Biochemist: A tyrosine on Cmr5, a CRISPR type III-B module protein from Candidatus Saccharibacteria, meets the first helix of a 74-residue minibinder.

The target sequence is: MNGAVDQRYFDAAYDLLSKNGKDSTFFERLRGYASSMAVMMRHTSLPAAVLVYGSDGDTKDRKATLETVRAILEQLGESSISSNDLRGYYDEDKAKQAVICSNVLSSLLAIRQVCLMLIGEEVHQHGKK

The starting binder is: SKEREEFLLEVLKDLEEFLKERIKENPDNEELKAILEAAEQLMKAMESGGGVSESEITKIAIELIEEFIKILEQ

A model of the two together, with the target as the first chain:
């Protein structure tokens, strides 16, 4: 099921990502990881996806994806996930778990759309020079 | 820690349920069955208090989740 990007989430993601000093290469990678995280959540669970994306493994981009989600949710004041441990998630009732999952998915969709827009803006600017 | 291990067990138990559901949909898929067996063995090792470190449990759990997704995207 594909939902439209929530404007509040889009605006928060844009505010955070347009000011981070990164280039289109970073936004291409972040867009891909946000898509992959959403797929992982769909087929497994939010805790499994956070375990994978919060790991200290080979990729800083997975952590950047997760941290961007957290920053969006903090800015919006919405229920979120802890940076290091999802034990609190499992302690919540199912309704609250669903809200947290929905908020994370809304953030990931917003990240994807903002990254696509920022890549397009950079190409346009360089093409004019 | 006991809290981190409990979290990992919950994640693995959820993964086990997802695997069983997908195996019902694709009963001939030996790769899914192998992942399920590995997940069950990891959980047994964790519950027995065997000498598997928390970092090893985490690494194996991540690998199992990634392999599961890889198979589903084939």

Structural biologist: That is the target's Tyr90, which flanks a greasy patch of Met40, Pro47, Ala48, Leu51 and Val52 covered by binder helices 1 and 3. Every structure and binding effect here is computed, not measured.

Biochemist: Is Val11Arg + Ile65Leu + Glu66Ala an improvement over the start, our running best?

Structural biologist: No, it's a large predicted step backward. Val11 and Ile65 cover the target's patch around Ala48, and Glu66 pairs with its Arg62. The pose changes and no replacement keeps steady contact, perhaps because arginine suits the greasy surface poorly.

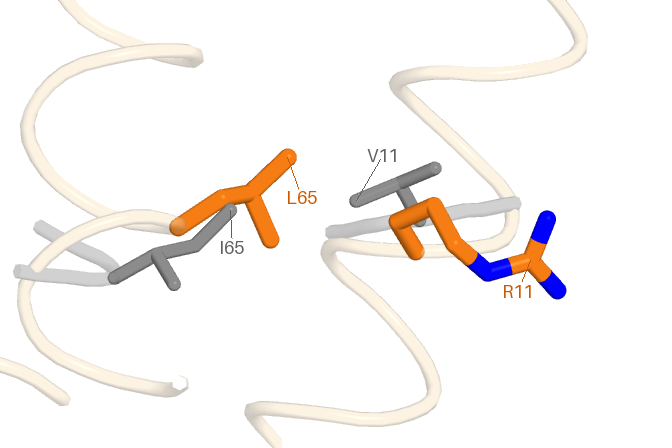
Ile65Leu and Val11Arg, with the old binder laid onto the new pose and no target residue close enough to draw (close-ups show old side chains gray, new ones orange and target residues blue). These views use one predicted model apiece and draw its polar contacts as dashes; the description keeps to bonds found in a majority of the models.

Biochemist: If the running best acquires Arg4Asn + Glu66Asn + Leu72Phe, which way would binding move?

Structural biologist: Downward, most likely. Neutral Asn66 cannot keep the salt bridge to the target's Arg62. Position 4 also loses its hydrogen bond to the target's Asn84 backbone, and position 72 its packing against His43.

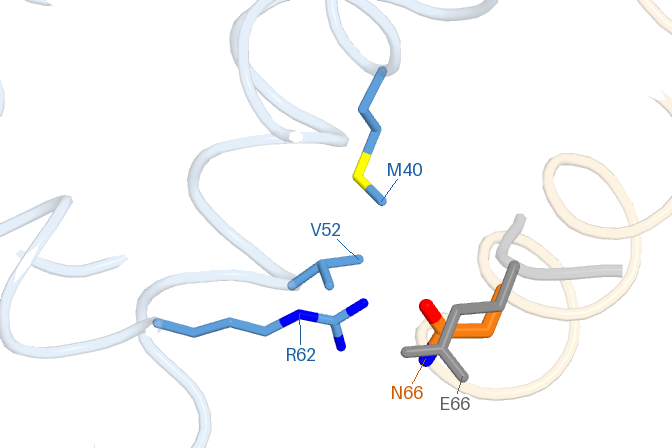
Glu66Asn with target Met40, Val52 and Arg62.

Biochemist: What happens to affinity with Ala61Val + Phe68Leu?

Structural biologist: Predicted affinity falls. Val61 gains packing against the target's Leu51, but Leu68 only grazes Thr44, where the broader phenylalanine ring rests. That loss may outweigh the gain.

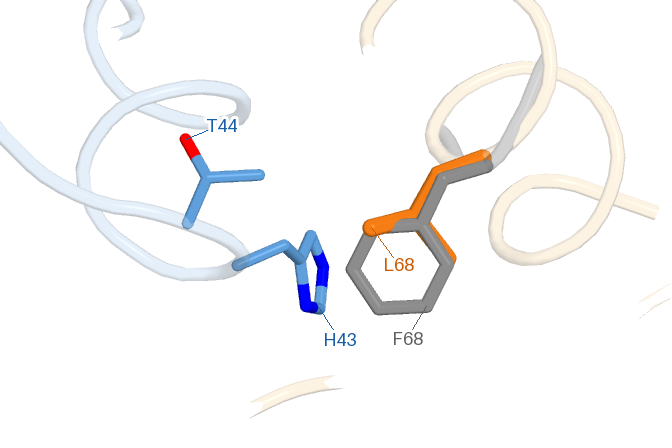
Phe68Leu with target His43 and Thr44.

Biochemist: Is Arg4Lys + Ile69Met favourable or unfavourable?

Structural biologist: Favourable in the model, so this candidate becomes the running best. Lys4 gives up the bond to the target's Asn84. Met69 retains isoleucine's contacts with target Met40 and His43 and adds Val39, so its longer, flexible chain plausibly helps.

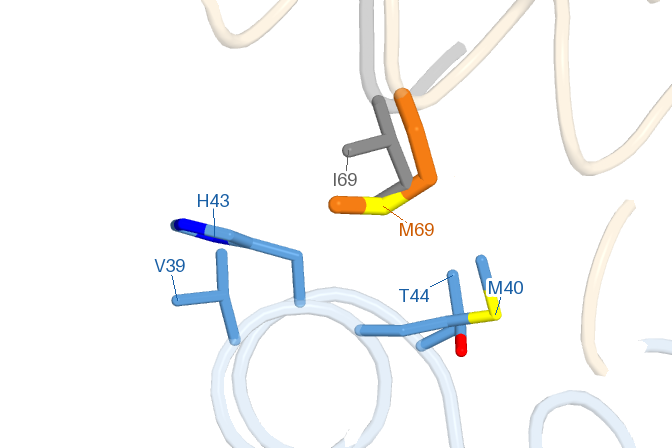
Ile69Met with target Val39, Met40, His43 and Thr44.

Biochemist: How does Leu8Met + Phe18Ser + Met69Leu affect binding strength?

Structural biologist: Predicted strength decreases sharply. Met8 still lies against the target's Leu51, and Ser18 trades packing on Ser45 for a hydrogen bond to the His43 backbone. Leu69 loses His43, though the blame cannot be pinned there.

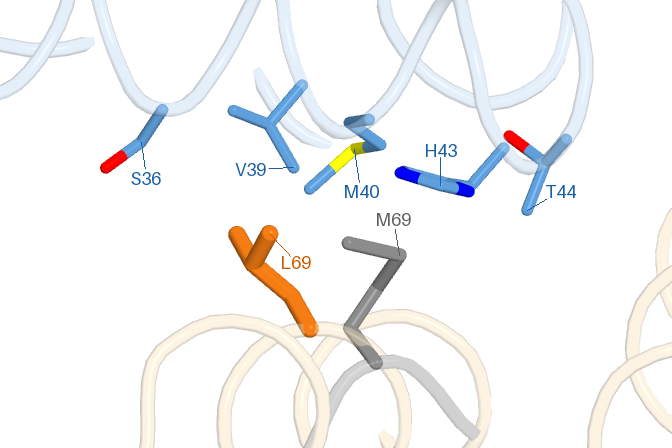
Met69Leu with target Ser36, Val39, Met40, His43 and Thr44.

Biochemist: Which direction does affinity move with Glu6Asp + Glu10Tyr + Leu72His?

Structural biologist: Downward, by prediction. Asp6 brushes the target's Arg87, and Tyr10 keeps glutamate's contact with Tyr90. His72 gains a hydrogen bond to target His43 while the binder's Arg22 loses one. These contacts don't clearly explain the decline.

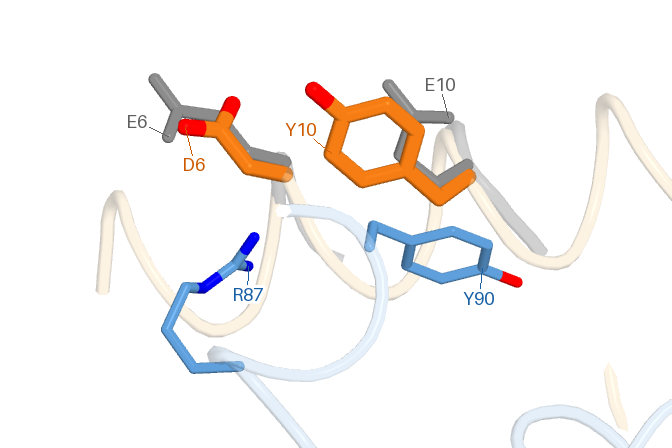
Glu10Tyr and Glu6Asp with target Arg87 and Tyr90.

Biochemist: Does Val11Phe + Asp14Ile + Met69Ser improve on the running best?

Structural biologist: No, it is predicted to be far worse, and no reliable pose emerges. Phenylalanine may crowd valine's space by the target's Pro47 and Ala48, isoleucine cannot make aspartate's hydrogen bond to Tyr90, and serine offers little to cover Met40.

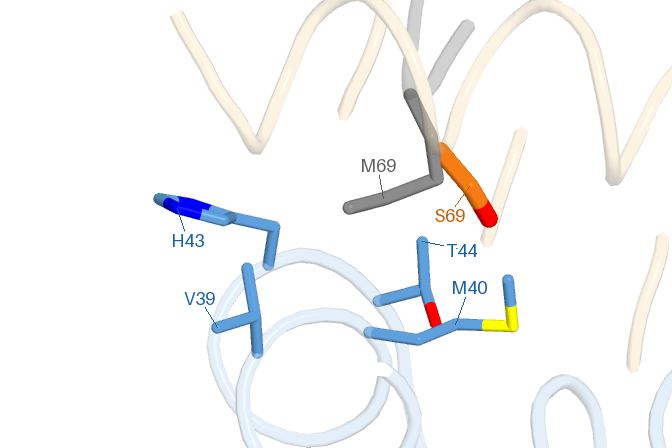
Met69Ser laid onto the earlier design's pose, with target Val39, Met40, His43 and Thr44.

Biochemist: Suppose the running best acquires Arg22Gln + Gln41Lys + Leu72Ile. Where would binding go?

Structural biologist: Upward, most likely, and all three edits carry forward. Ile72 sits against the target's His43 as leucine does, Gln22 lacks arginine's steady bond to it, and binder position 41, in helix 2, stays clear of the target. The contacts leave the gain unexplained.

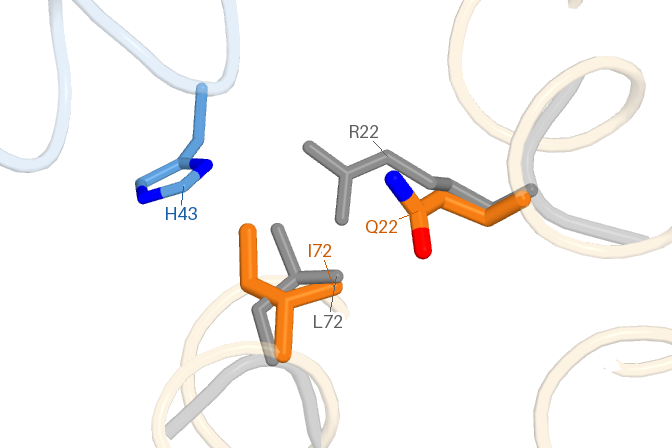
Leu72Ile and Arg22Gln with target His43.

Biochemist: What happens to affinity when Glu3Ser + Asp14Gly + Ile62Glu is introduced?

Structural biologist: Predicted affinity falls steeply, and the placement becomes uncertain. Glu3 only skims the target's Arg87, so the likelier costs are losing Asp14's bond to Tyr90 and putting a charge where Ile62 covers target Leu51 and Val52.

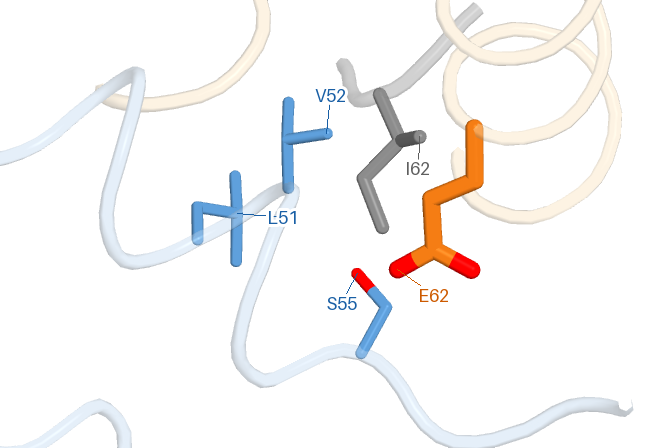
Ile62Glu with target Leu51, Val52 and Ser55.

Biochemist: Is Leu8Arg + Phe18Leu + Ile62Gln favourable?

Structural biologist: It looks neutral in the prediction, so the running best stays. Arg8 still leans on the target's Leu51, and Leu18 keeps Thr44 but loses Ser45. Uncharged Gln62 touches target Val52 and hydrogen-bonds to the Leu51 backbone, perhaps replacing some of isoleucine's packing.

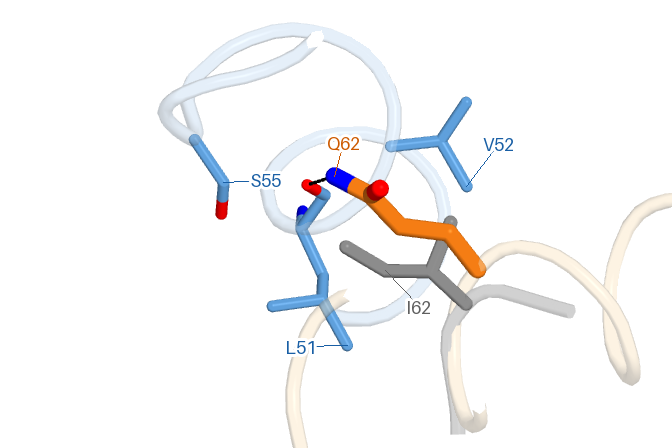
Ile62Gln with target Leu51, Val52 and Ser55.

Biochemist: What is the impact of Phe7Asn + Leu8Phe + Glu10Asn?

Structural biologist: Modelled binding strength decreases greatly. Phe7 spans the target's Pro47, Asp85, Leu86 and Tyr90, whereas Asn7 keeps only Leu86 and bonds to the Arg87 backbone. Positions 8 and 10 retain their partners, making the missing ring the main suspect.

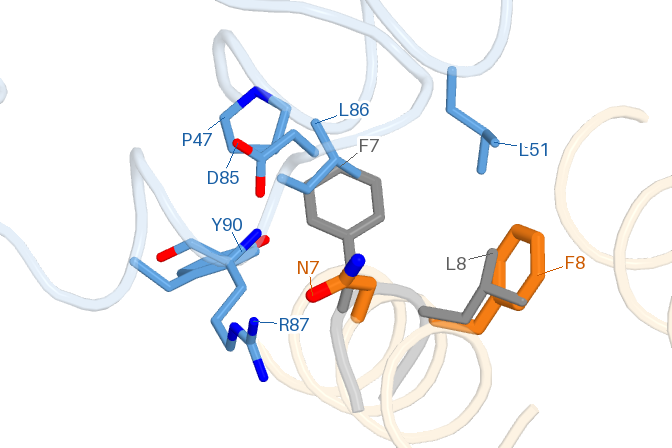
Phe7Asn and Leu8Phe with target Pro47, Leu51, Asp85, Leu86, Arg87 and Tyr90.

Biochemist: Which way does affinity move with Ile62Phe + Ile65Met + Glu66Leu?

Structural biologist: Far downward in the model, with no dependable pose. Both isoleucines fit around the target's Val52, and other greasy shapes may not. Leucine also removes the charge that pairs with target Arg62.

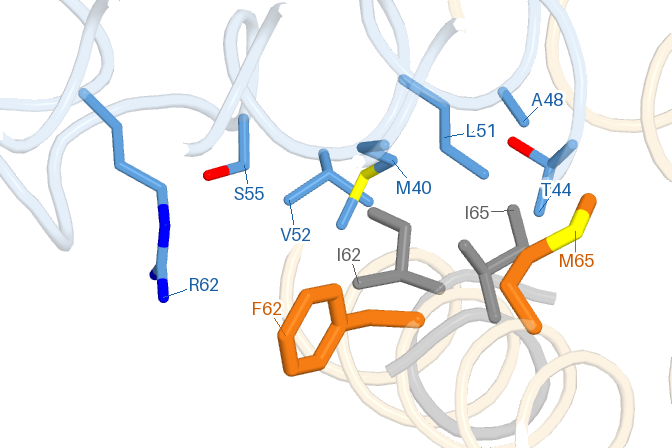
Ile65Met and Ile62Phe with target Met40, Thr44, Ala48, Leu51, Val52, Ser55 and Arg62.

Biochemist: Is Glu10Gln + Val11Asn + Ile62Trp an improvement?

Structural biologist: No, it's a big predicted setback, and the docking is unclear. Glutamine is a mild change beside the target's Tyr90. More likely, polar asparagine mismatches valine's site on Pro47 and Ala48, or tryptophan is too bulky for isoleucine's on Leu51 and Val52.

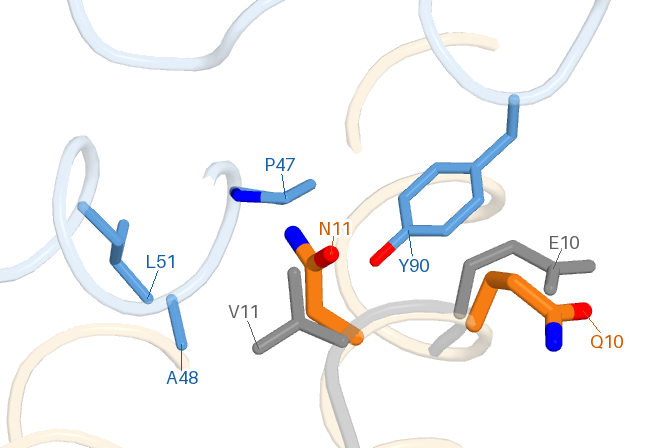
Val11Asn and Glu10Gln laid onto the earlier design's pose, with target Pro47, Ala48, Leu51 and Tyr90.

Biochemist: If the running best takes on Glu3Asp + Phe7Lys + Ile65Thr, where would binding head?

Structural biologist: Steeply downward, most likely, and the model finds no convincing pose. Position 3 stays acidic, but lysine replaces the ring between the target's Pro47 and Tyr90, and threonine offers less hydrocarbon to Met40, Ala48 and Val52. Both probably erode the greasy core.

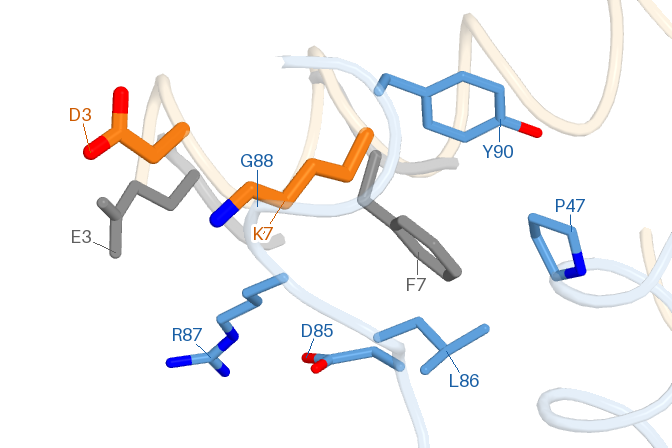
Phe7Lys and Glu3Asp laid onto the earlier design's pose, with target Pro47, Asp85, Leu86, Arg87, Gly88 and Tyr90.

Biochemist: What does Phe68Ile + Met69Leu do to affinity?

Structural biologist: Predicted affinity drops a long way. Ile68 scarcely reaches the ring's partner, target Thr44, and Leu69 loses methionine's contact with Val39. The branched replacements seem to lack the reach, though their effects aren't separated.

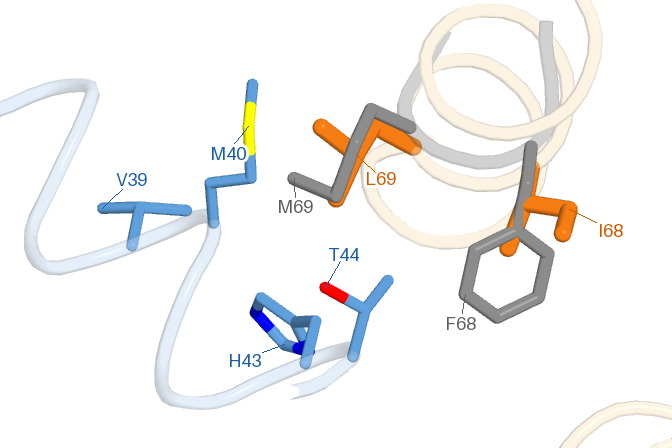
Met69Leu and Phe68Ile with target Val39, Met40, His43 and Thr44.

Biochemist: Would you call Phe18Gly + Glu54Val + Glu73Thr favourable or unfavourable?

Structural biologist: Favourable by prediction, making it the running best. Gly18 gives up packing against the target's Thr44 and Ser45, Thr73 withdraws from Val39, and binder position 54 makes no steady contact. The binder's Asp14 now hydrogen-bonds to Ser45, perhaps using the vacated room. That bond also appears in the much poorer Phe18Ser candidate, so it guarantees nothing.

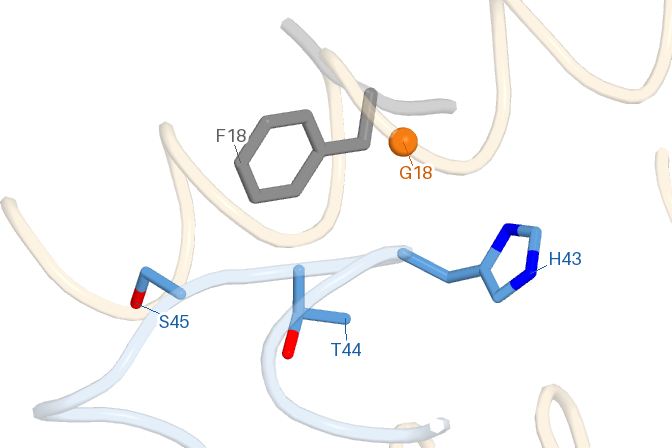
Phe18Gly with target His43, Thr44 and Ser45.

Biochemist: How does Glu10Val + Asp14Asn + Phe68Ser affect binding strength?

Structural biologist: Predicted strength decreases. Asn14 preserves the bonds to the target's Ser45 and Tyr90, and Val10 adds contact with Arg87. But Ser68 loses the ring's packing against His43 and Thr44, and the binder's Phe7 and Val11 slip off Tyr90, which may explain the fall.

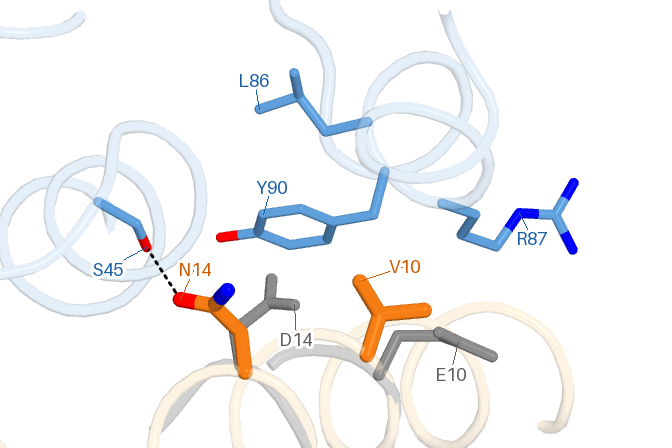
Asp14Asn and Glu10Val, with the old binder laid onto the new pose, beside target Ser45, Leu86, Arg87 and Tyr90.

Biochemist: Which design comes out best overall?

Structural biologist: The one carrying Arg4Lys + Phe18Gly + Arg22Gln + Gln41Lys + Glu54Val + Ile69Met + Leu72Ile + Glu73Thr. It is predicted to bind far better than the start, with a confidently modelled interface in which Gln22 does hydrogen-bond to the target's His43.

Its sequence is: SKEKEEFLLEVLKDLEEGLKEQIKENPDNEELKAILEAAEKLMKAMESGGGVSVSEITKIAIELIEEFMKIITQ

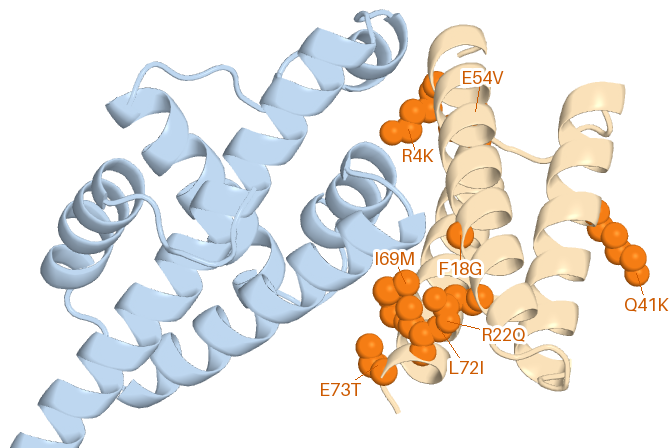
The whole final complex, with the target pale blue, the binder pale orange and side chains that differ from the start as orange spheres.

Biochemist: What does this target want from a binder?

Structural biologist: The edits come in groups, so each preference is an inference. On helix 1, the predictions favor an aromatic ring at 7 and a compact hydrophobe at 11, against the target's Pro47 and Tyr90, with aspartate at 14 bonding to Ser45 and Tyr90. Position 18 needs no ring.

On helix 3, they favor isoleucines at 62 and 65 around the target's Val52, glutamate at 66 for its Arg62, phenylalanine at 68 on Thr44, methionine at 69 on Val39 and Met40, and an aliphatic side chain at 72 against His43. Glutamine appears tolerable at 62.

They argue against polar or charged side chains at 7, 11 and 65, aromatic bulk at 11 or 62, a charge at 62, removing the charge at 66, and shortening the reach of 68 or 69.